Target, a transcriptional repressor from Chloroflexota: MEQQPTTQLRMTGNRQVVLEVLRSTKSHPTAQDVFMSARDLQPQIGFATVYRTLDWLVQHGLAQEVYRDKDGAAHYDANVARHDHAICNRCGKILDVEAPLHALAYAIIERASGFRIDWHATEFSGLCAACADE

Starting design, a 93-residue minibinder: QDPIDKVTLLFRSSEGVRIRLEVRFTGDRISLTLSVQRGKKPPEEVVSVDFREKDGKPYPLEDVPGAKEILALASEILKMKPRVLEAFLASNQ

This is the structural model for those sequences.
Amino acid sequence: MEQQPTTQLRMTGNRQVVLEVLRSTKSHPTAQDVFMSARDLQPQIGFATVYRTLDWLVQHGLAQEVYRDKDGAAHYDANVARHDHAICNRCGKILDVEAPLHALAYAIIERASGFRIDWHATEFSGLCAACADE
Amino acid sequence: QDPIDKVTLLFRSSEGVRIRLEVRFTGDRISLTLSVQRGKKPPEEVVSVDFREKDGKPYPLEDVPGAKEILALASEILKMKPRVLEAFLASNQ
Repeated sequence: MEQQPTTQLRMTGNRQVVLEVLRSTKSHPTAQDVFMSARDLQPQIGFATVYRTLDWLVQHGLAQEVYRDKDGAAHYDANVARHDHAICNRCGKILDVEAPLHALAYAIIERASGFRIDWHATEFSGLCAACADE
Repeated sequence: QDPIDKVTLLFRSSEGVRIRLEVRFTGDRISLTLSVQRGKKPPEEVVSVDFREKDGKPYPLEDVPGAKEILALASEILKMKPRVLEAFLASNQ
């Protein structure tokens, strides 16, 4: 009996739960944050499963890793069309922003680096309003 | 204090090379570094220049090769700040 390779982008129960958690927030959670939230929906889910599922979602374009914090933990976002973020250096809050890169800047980077560029993301760092007020 | 102190642009090529443009703001000083990383090797710095900022416009501190293009790049980065600053300062729950 011959099996067909039909499982690409197949949404298992675990994949649906994890993606649902990501889509329900704009906080750009870590894997630990996703795990805690996913257990509210599926109490038997393990951390290793959540971590592997996040990796699978990123590999298949359904989520993206947007930032690594000071502890080395990756933060995730289900909005794969948005590549620009602002990150608070104090509390770690991540905001979606729109900062289109002008074609001139793209051309300058290609000439200075010597490479053709297929993709970019822009990250801003600073203090959010709450942390700036302290 | 300027709420935005750094802008990082991450670029990827089809050859697996990662290119990082890092722009740091300290007072009126702008420090711009372009680096290239091939695979897991340490990043190699290919551009490093400083400017001063006045009225939203970068001003070179010294003559460097290719300064006109790098100055234009710094100017494009400075144009990003006002809208991002508004969003960052006005972040709502």

The site comprises a target strand running from Asp118 to Gly126, an adjacent helix bearing Ala105, Ile108 and Ile109, and a largely nonpolar patch around Ala86 and Leu95. The binder's first strand pairs with the target strand through backbone hydrogen bonds, while side chains from its sheet and helix cover the neighbouring surface. All structures and binding outcomes here are computed predictions, and none has been tested experimentally.

Each candidate carries substitutions in the parent, the best binder design up to that point.

## Candidate 1

With Gln1Ile, Pro3Phe and Phe88Ala, the binder is predicted to hold the target more loosely than the parent does. In the binder helix, Phe88 lies against target Ala86, Ile87, Leu95 and Gly126 through Cys128, whereas alanine only grazes Leu95. The new N-terminal isoleucine reaches part of this patch and Phe3 meets target Leu127, but apparently neither makes up for the missing ring.

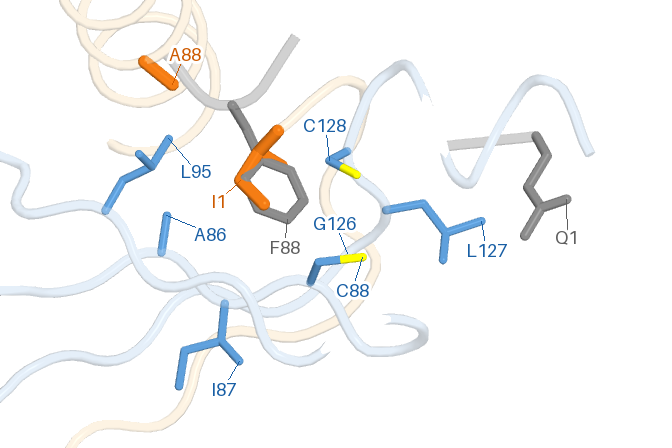
Phe88Ala and Gln1Ile, with old side chains in gray, new ones in orange and target residues, including Ala86, Leu95 and Leu127, in blue. The close-ups each come from a single predicted structure, whose polar contacts are dashed; the text follows the consensus of the predictions, so the two can differ.

## Candidate 2

Relative to the parent, the candidate with Pro3Asn, Glu53Ile, Glu69Asp and Ser75Ala is expected to bind about the same. Binder Asn3 adds a hydrogen bond to the backbone of target Leu127, and the shorter Asp69 preserves the salt bridge to target Arg111. Positions 53 and 75 make no steady contact before or after. The parent is retained.

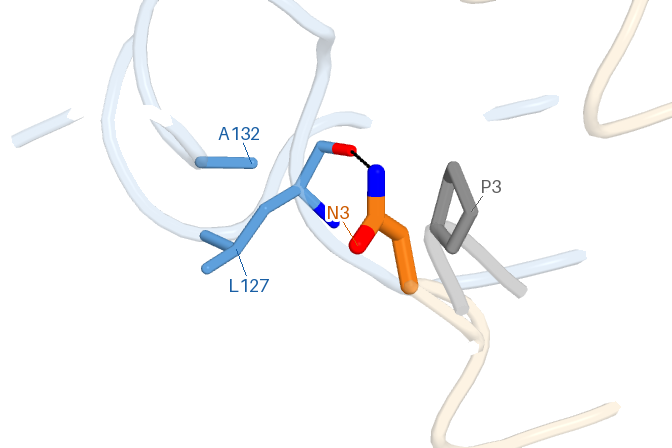
Pro3Asn beside target Leu127 and Ala132.

## Candidate 3

Judged against the parent, Gln1Phe, Leu21Phe, Glu76Arg and Ala87Val confer diminished predicted binding. In the binder helix, Arg76 keeps glutamate's contact with target His102 but loses Ala105, and the unchanged Met80 leaves target Leu101 and Phe124. None of the other new side chains engages the target, so a less well seated helix is a possible cause.

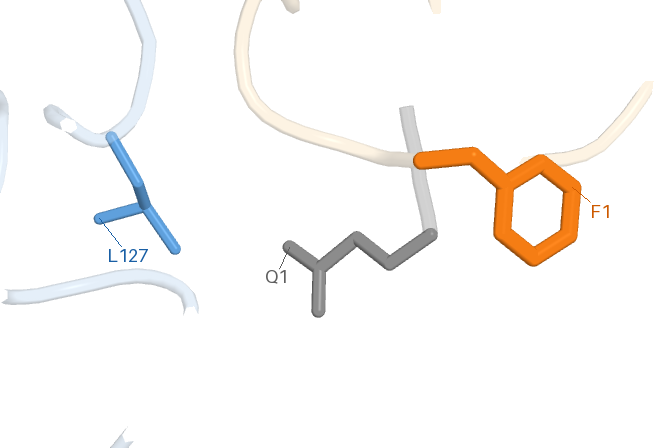
Gln1Phe with target Leu127.

## Candidate 4

As a result of Ile4Val, Lys6His, Leu9Tyr and Phe11Val, much predicted affinity is lost. Phe11 projects from the binder's first strand toward target Leu101, Tyr106, Ile109, Ile117 and His120, of which valine reaches only Ile117. Tyr9 keeps leucine's partners, target Leu101 and Thr122. An underfilled hydrophobic pocket is plausible, although the added bulk at position 9 may also matter.

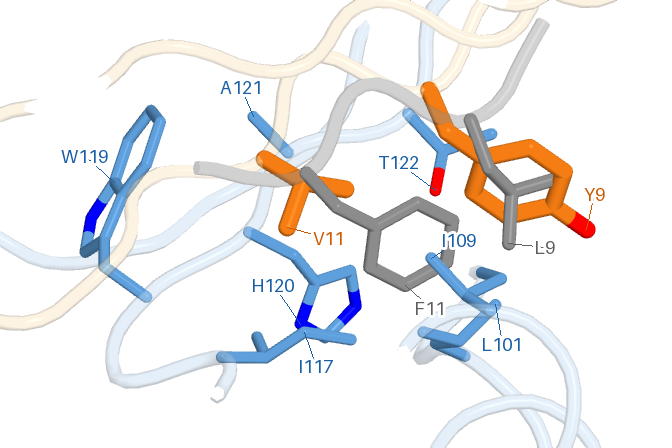
Phe11Val and Leu9Tyr among target Leu101, Ile109, Ile117 and Thr122.

## Candidate 5

The substitution set Ala87Leu, Leu89Ala and Gln93Lys roughly matches the parent in predicted binding. The longer Leu87 reaches from the binder helix to target Val97, while position 89 remains marginal and Lys93 makes no steady contact. The extra packing brings no evident net benefit, and the set is not adopted.

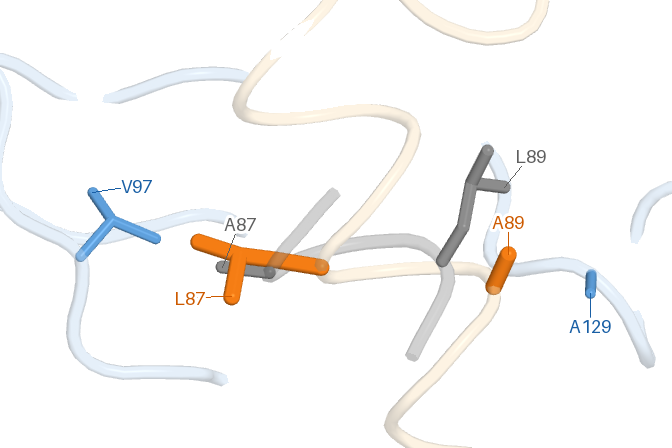
Ala87Leu and Leu89Ala near target Val97 and Ala129.

## Candidate 6

With Lys6Met, Leu9Met, Phe11Tyr and Glu76Asp, the modelled binder holds the target far more loosely. Strand positions 9 and 11 both lose target Leu101, and Asp76 gains a hydrogen bond to target His102 while giving up Ala105. Tyrosine keeps phenylalanine's other contacts, but its hydroxyl may be costly to bury in such nonpolar surroundings.

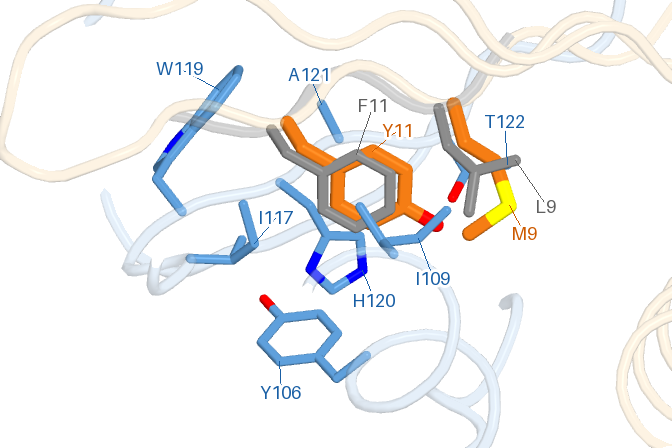
Phe11Tyr and Leu9Met with target Tyr106, Ile109, His120 and Thr122.

## Candidate 7

Relative to the parent, the candidate with Leu10Ser, Val17Met, Ile19Gln and Leu73Val is predicted to bind worse. On the binder's second strand, polar Gln19 loses isoleucine's contacts with target Phe115 and Ile117. In the helix, Val73 falls short of target Ile109. Positions 10 and 17 keep their partners, which points to thinner hydrophobic packing at 19 and 73.

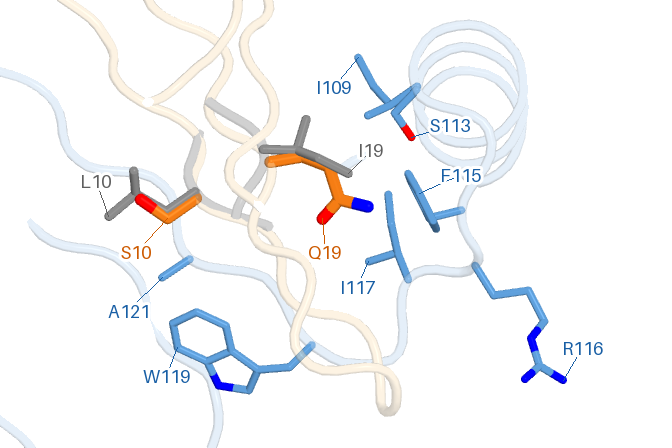
Ile19Gln and Leu10Ser with target Ser113, Phe115, Ile117 and Ala121.

## Candidate 8

Judged against the parent, Val7Asn, Ile19Ser, Arg83Lys and Phe88Met greatly diminish predicted binding. The binder cannot be placed reliably, so its new contacts are unknown. In the parent, Val7 rests on target Phe124 and Ile19 on target Phe115 and Ile117. Polar replacements would suit these surfaces poorly, and removing the ring at 88 may add to the cost.

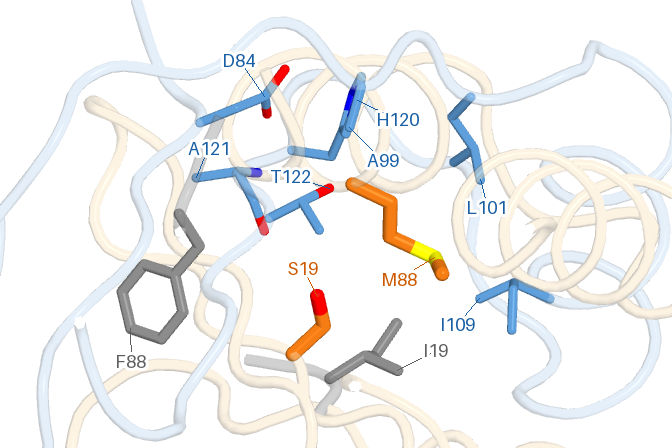
Phe88Met and Ile19Ser, laid onto the parent's pose, with target Leu101, Ile109 and His120 among the residues drawn.

## Candidate 9

As a result of Pro3Val, Met80Val and Val84Ile, predicted affinity falls. Both helix positions stay on target Phe124, but Val80 trades target Leu101 for Ala99, and Ile84 adds target Val97. Position 3 keeps its backbone hydrogen bond. These contacts do not readily explain the decline.

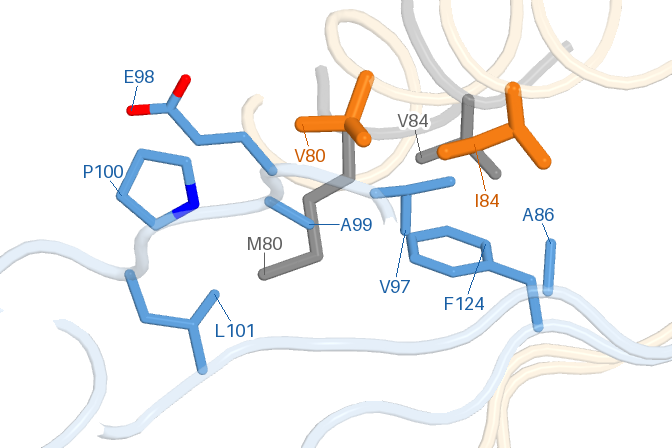
Met80Val and Val84Ile near target Val97, Ala99, Leu101 and Phe124.

## Candidate 10

The set Ser13Ala, Leu73Ser and Leu89Asn underperforms the parent in predicted binding. Binder Leu73 covers Ala105, Ile108 and Ile109 on the target helix, and the small, polar serine only skims them. That loss probably outweighs the new contact between Ala13 and target Phe115. Position 89 stays peripheral.

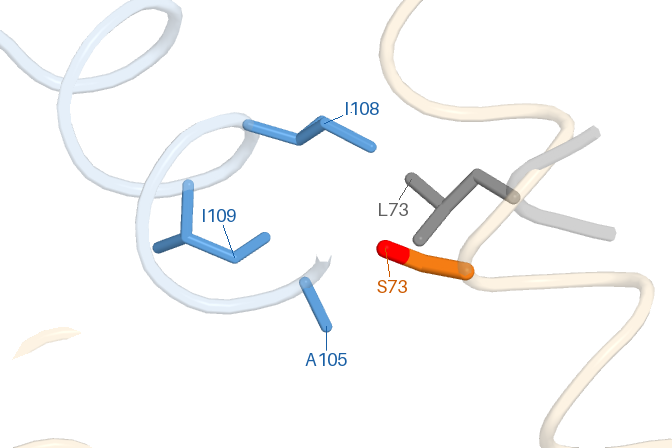
Leu73Ser opposite target Ala105, Ile108 and Ile109.

## Candidate 11

With Arg12Gln, Ser13Thr and Phe88Lys, looser binding is predicted. Gln12 preserves the strand pairing, and Thr13 gains packing against target Phe115 and Arg116. Lys88, however, abandons the whole patch that phenylalanine covers, and binder Ser91 loses target Leu95. Together with candidate 1, this suggests that the patch needs a large nonpolar side chain at 88.

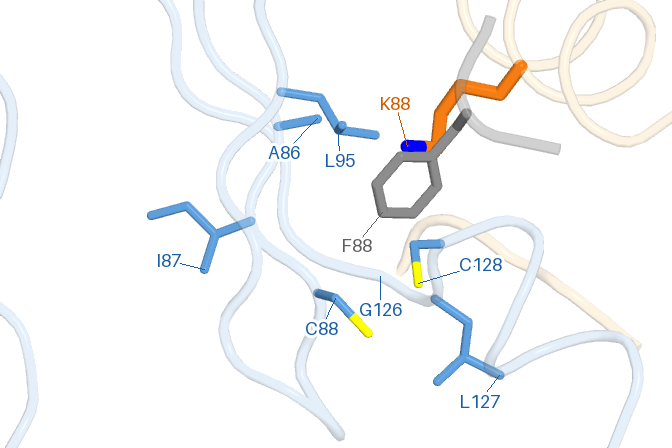
Phe88Lys with target Ala86, Leu95, Leu127 and Cys128.

## Candidate 12

Relative to the parent, the candidate with Leu9Asp, Glu15Tyr, Leu73Ala and Glu76Lys is expected to bind far worse. No dependable complex emerges, leaving only the parent's contacts as a guide. Aspartate would put a charge beside target Leu101, alanine would uncover part of the target helix, and lysine would reverse the charge next to target His102. Any of these could contribute.

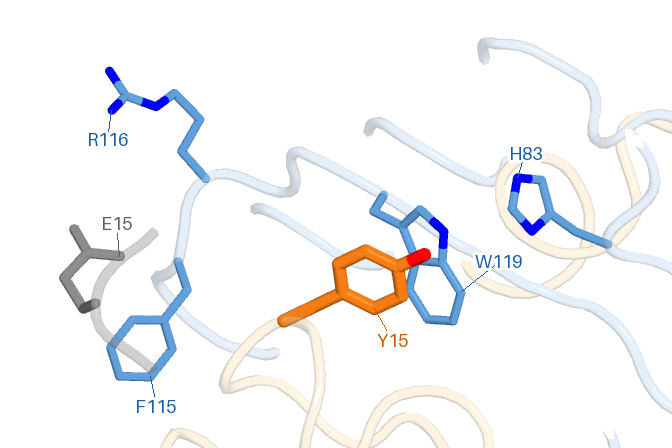
Glu15Tyr, superimposed on the parent's pose, with target Phe115, Arg116 and Trp119.

## Candidate 13

Judged against the parent, Lys6Ala, Phe11Leu, Val17Gly and Val46Ile confer improved predicted binding. Leu11 gives up target Leu101 and Tyr106 but, unlike valine, holds Ile109 and His120 as well as Ile117. Ala6 keeps its backbone pairing, and Ile46 on the fourth strand settles against target Ala112.

Gly17 largely withdraws from target Phe115, while binder Ser13 gains a hydrogen bond to the backbone of target Arg116 and binder Ser14 gains one to target Asp118. Glycine may let the nearby loop sit closer, although no substitution is tested alone. This candidate becomes the parent.

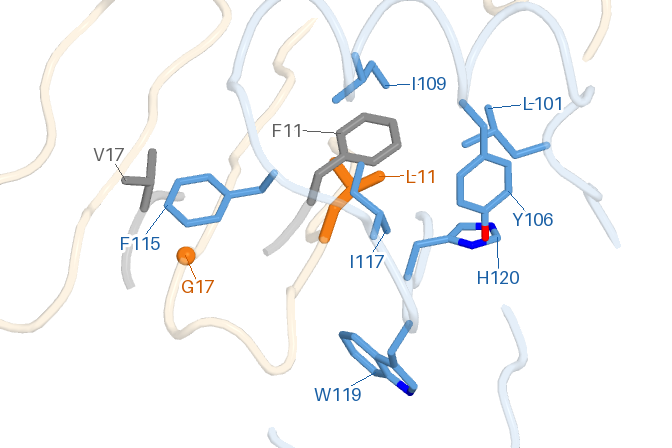
Phe11Leu and Val17Gly with target Ile109, Phe115, Ile117 and His120.

## Candidate 14

As a result of Asp5Ser, Leu10Asn and Leu85Ser, predicted affinity is gained. At the start of the binder's first strand, Ser5 keeps aspartate's hydrogen bonds to target Asn89 and Ser125, and its hydroxyl adds a bond to the Ser125 backbone, which may secure this end of the pairing. Binder Ile4 also comes to rest on target Phe124. Asn10 retains the backbone bond to target Ala121, and position 85 stays off the interface. All three substitutions pass into the new parent.

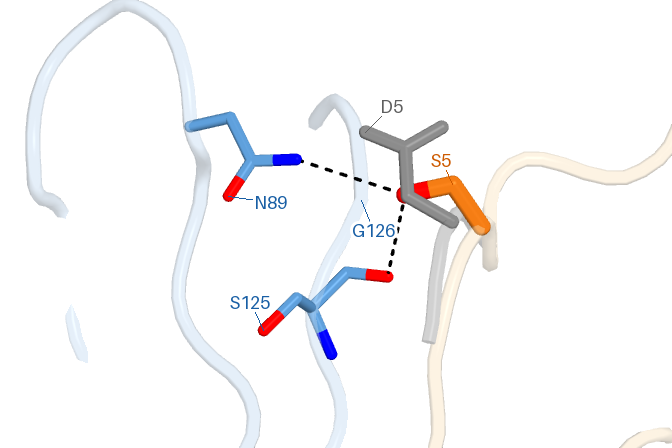
Asp5Ser beside target Asn89, Ser125 and Gly126.

## Candidate 15

The set Arg12Tyr, Gly17Phe and Glu76Arg falls far below the parent in predicted binding, and its placement on the target is uncertain. In the parent, Arg12 lies on target Trp119, and Glu76 meets target His102, Leu104 and Ala105. Changing either could disturb the fit, and a ring at 17 might crowd target Phe115.

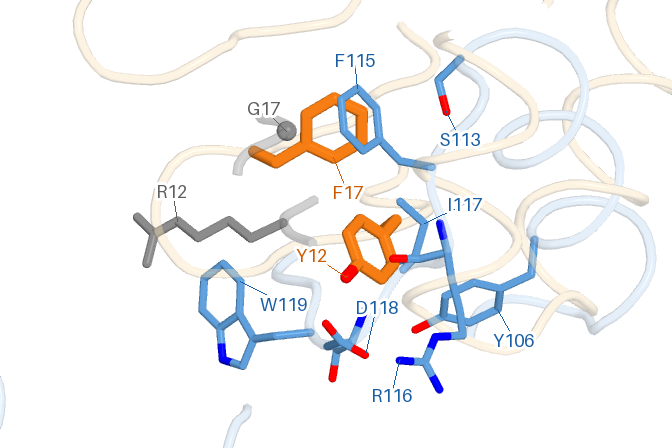
Arg12Tyr and Gly17Phe, overlaid on the parent's pose, with target Phe115, Asp118 and Trp119.

## Candidate 16

With Ser13Pro, Ile77Thr, Arg83Ile and Asn92Ala, the binder is computed to attach more loosely. Pro13 stays against target Phe115 but lacks serine's hydroxyl bond to the target Arg116 backbone. Near the binder's C terminus, Ala92 loses the hydrogen bond to target Lys93 and the contact with Ala130. A new backbone bond from binder Ser14 to target Arg116 seems insufficient to compensate.

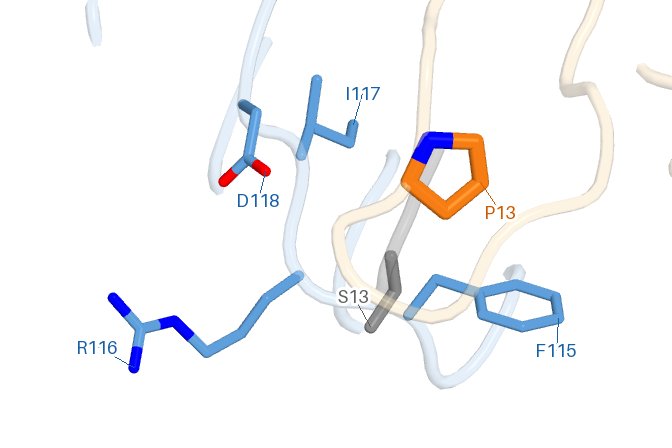
Ser13Pro beside target Phe115, Arg116 and Asp118.

## Candidate 17

Relative to the parent, the candidate with Val7Ile, Thr8Pro, Val36Ile and Met80Val is predicted to bind much worse. Thr8 pairs with target Glu123 in the middle of the strand, and proline has no amide hydrogen to donate. That pairing disappears, as do the bonds from binder Ser5 to target Ser125. Ile7 and Val80 still meet target Phe124, and Ile36 keeps target Phe115, so a disrupted strand is the likeliest cause.

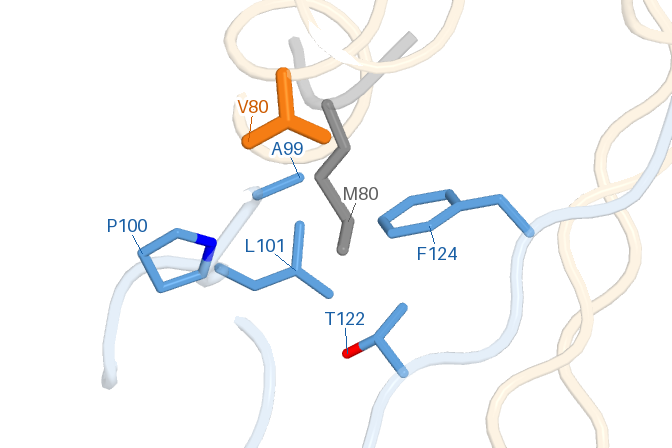
Met80Val with target Ala99, Leu101 and Phe124.

## Candidate 18

Judged against the parent, Leu34Tyr, Arg38His and Glu76Leu weaken predicted binding. On the binder's third strand, His38 stays on target Phe115 but loses arginine's hydrogen bond to the target Ser113 backbone, and Tyr34 makes only glancing contact. Leu76 loses target Leu104. Binder Ile19, Val36 and Ile46 also shed contacts, suggesting that the sheet fits less closely around the end of the target helix.

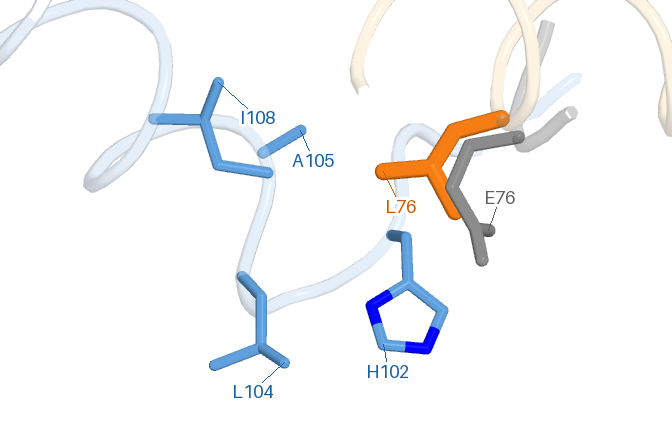
Glu76Leu opposite target His102, Leu104 and Ala105.

## Candidate 19

As a result of Ala6Glu, Leu11Ser, Glu15Leu and Arg83Tyr, predicted affinity drops sharply. Ser11 keeps only target Ile117, losing Ile109 and His120 as valine does in candidate 4, so the pocket is probably underfilled again. Loop position 15 also leaves target Phe115. Glu6 maintains the backbone pairing, and Tyr83 makes no steady contact.

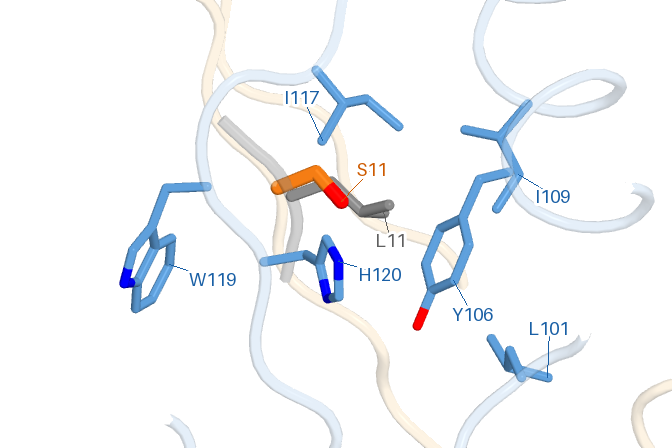
Leu11Ser among target Ile109, Ile117 and His120.

## Final design and target preferences

The best design overall is candidate 14: QDPISAVTLNLRSSEGGRIRLEVRFTGDRISLTLSVQRGKKPPEEIVSVDFREKDGKPYPLEDVPGAKEILALASEILKMKPRVSEAFLASNQ

It carries Lys6Ala, Phe11Leu, Val17Gly and Val46Ile from candidate 13, plus Asp5Ser, Leu10Asn and Leu85Ser. Its interface is modelled with confidence, and it is predicted to bind better than the starting design.

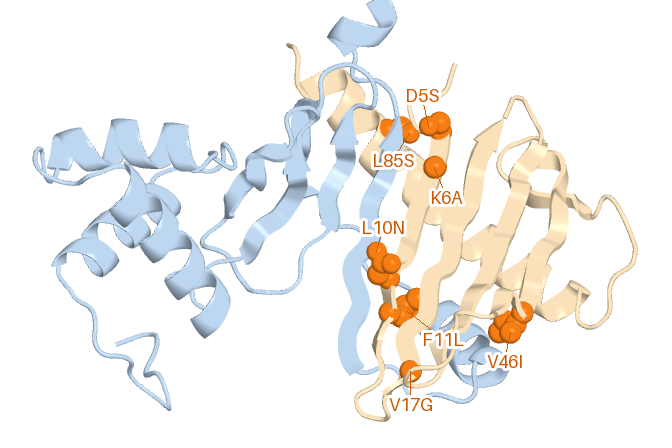
The final complex, with the target in pale blue, the binder in pale orange and side chains that differ from the start as orange spheres.

Because the substitutions come in groups, preferences at single positions are inferences. The predictions favor an unbroken binder strand from position 5 to 12, paired with target Asp118 through Ser125. Positions 6 and 10 bond through the backbone and tolerate different side chains, whereas 7, 9 and 11 call for nonpolar ones. At 11, leucine or phenylalanine is long enough to reach target Ile109 and His120.

Beyond the strand, the favored binder has Ile19 against target Phe115 and Ile117, Leu73 on the target helix, Met80 on target Phe124, and Phe88 in the patch around target Leu95. Polar side chains suit the rim: Ser5, Ser13, Ser14, Arg38 and Asn92 supply hydrogen bonds, either acidic residue at 69 pairs with target Arg111, and every set that replaces Glu76 fares worse. The predictions argue against proline within the paired strand, small or polar side chains at the hydrophobic anchors 11, 19, 73 and 88, and added peripheral contacts that come at those anchors' expense.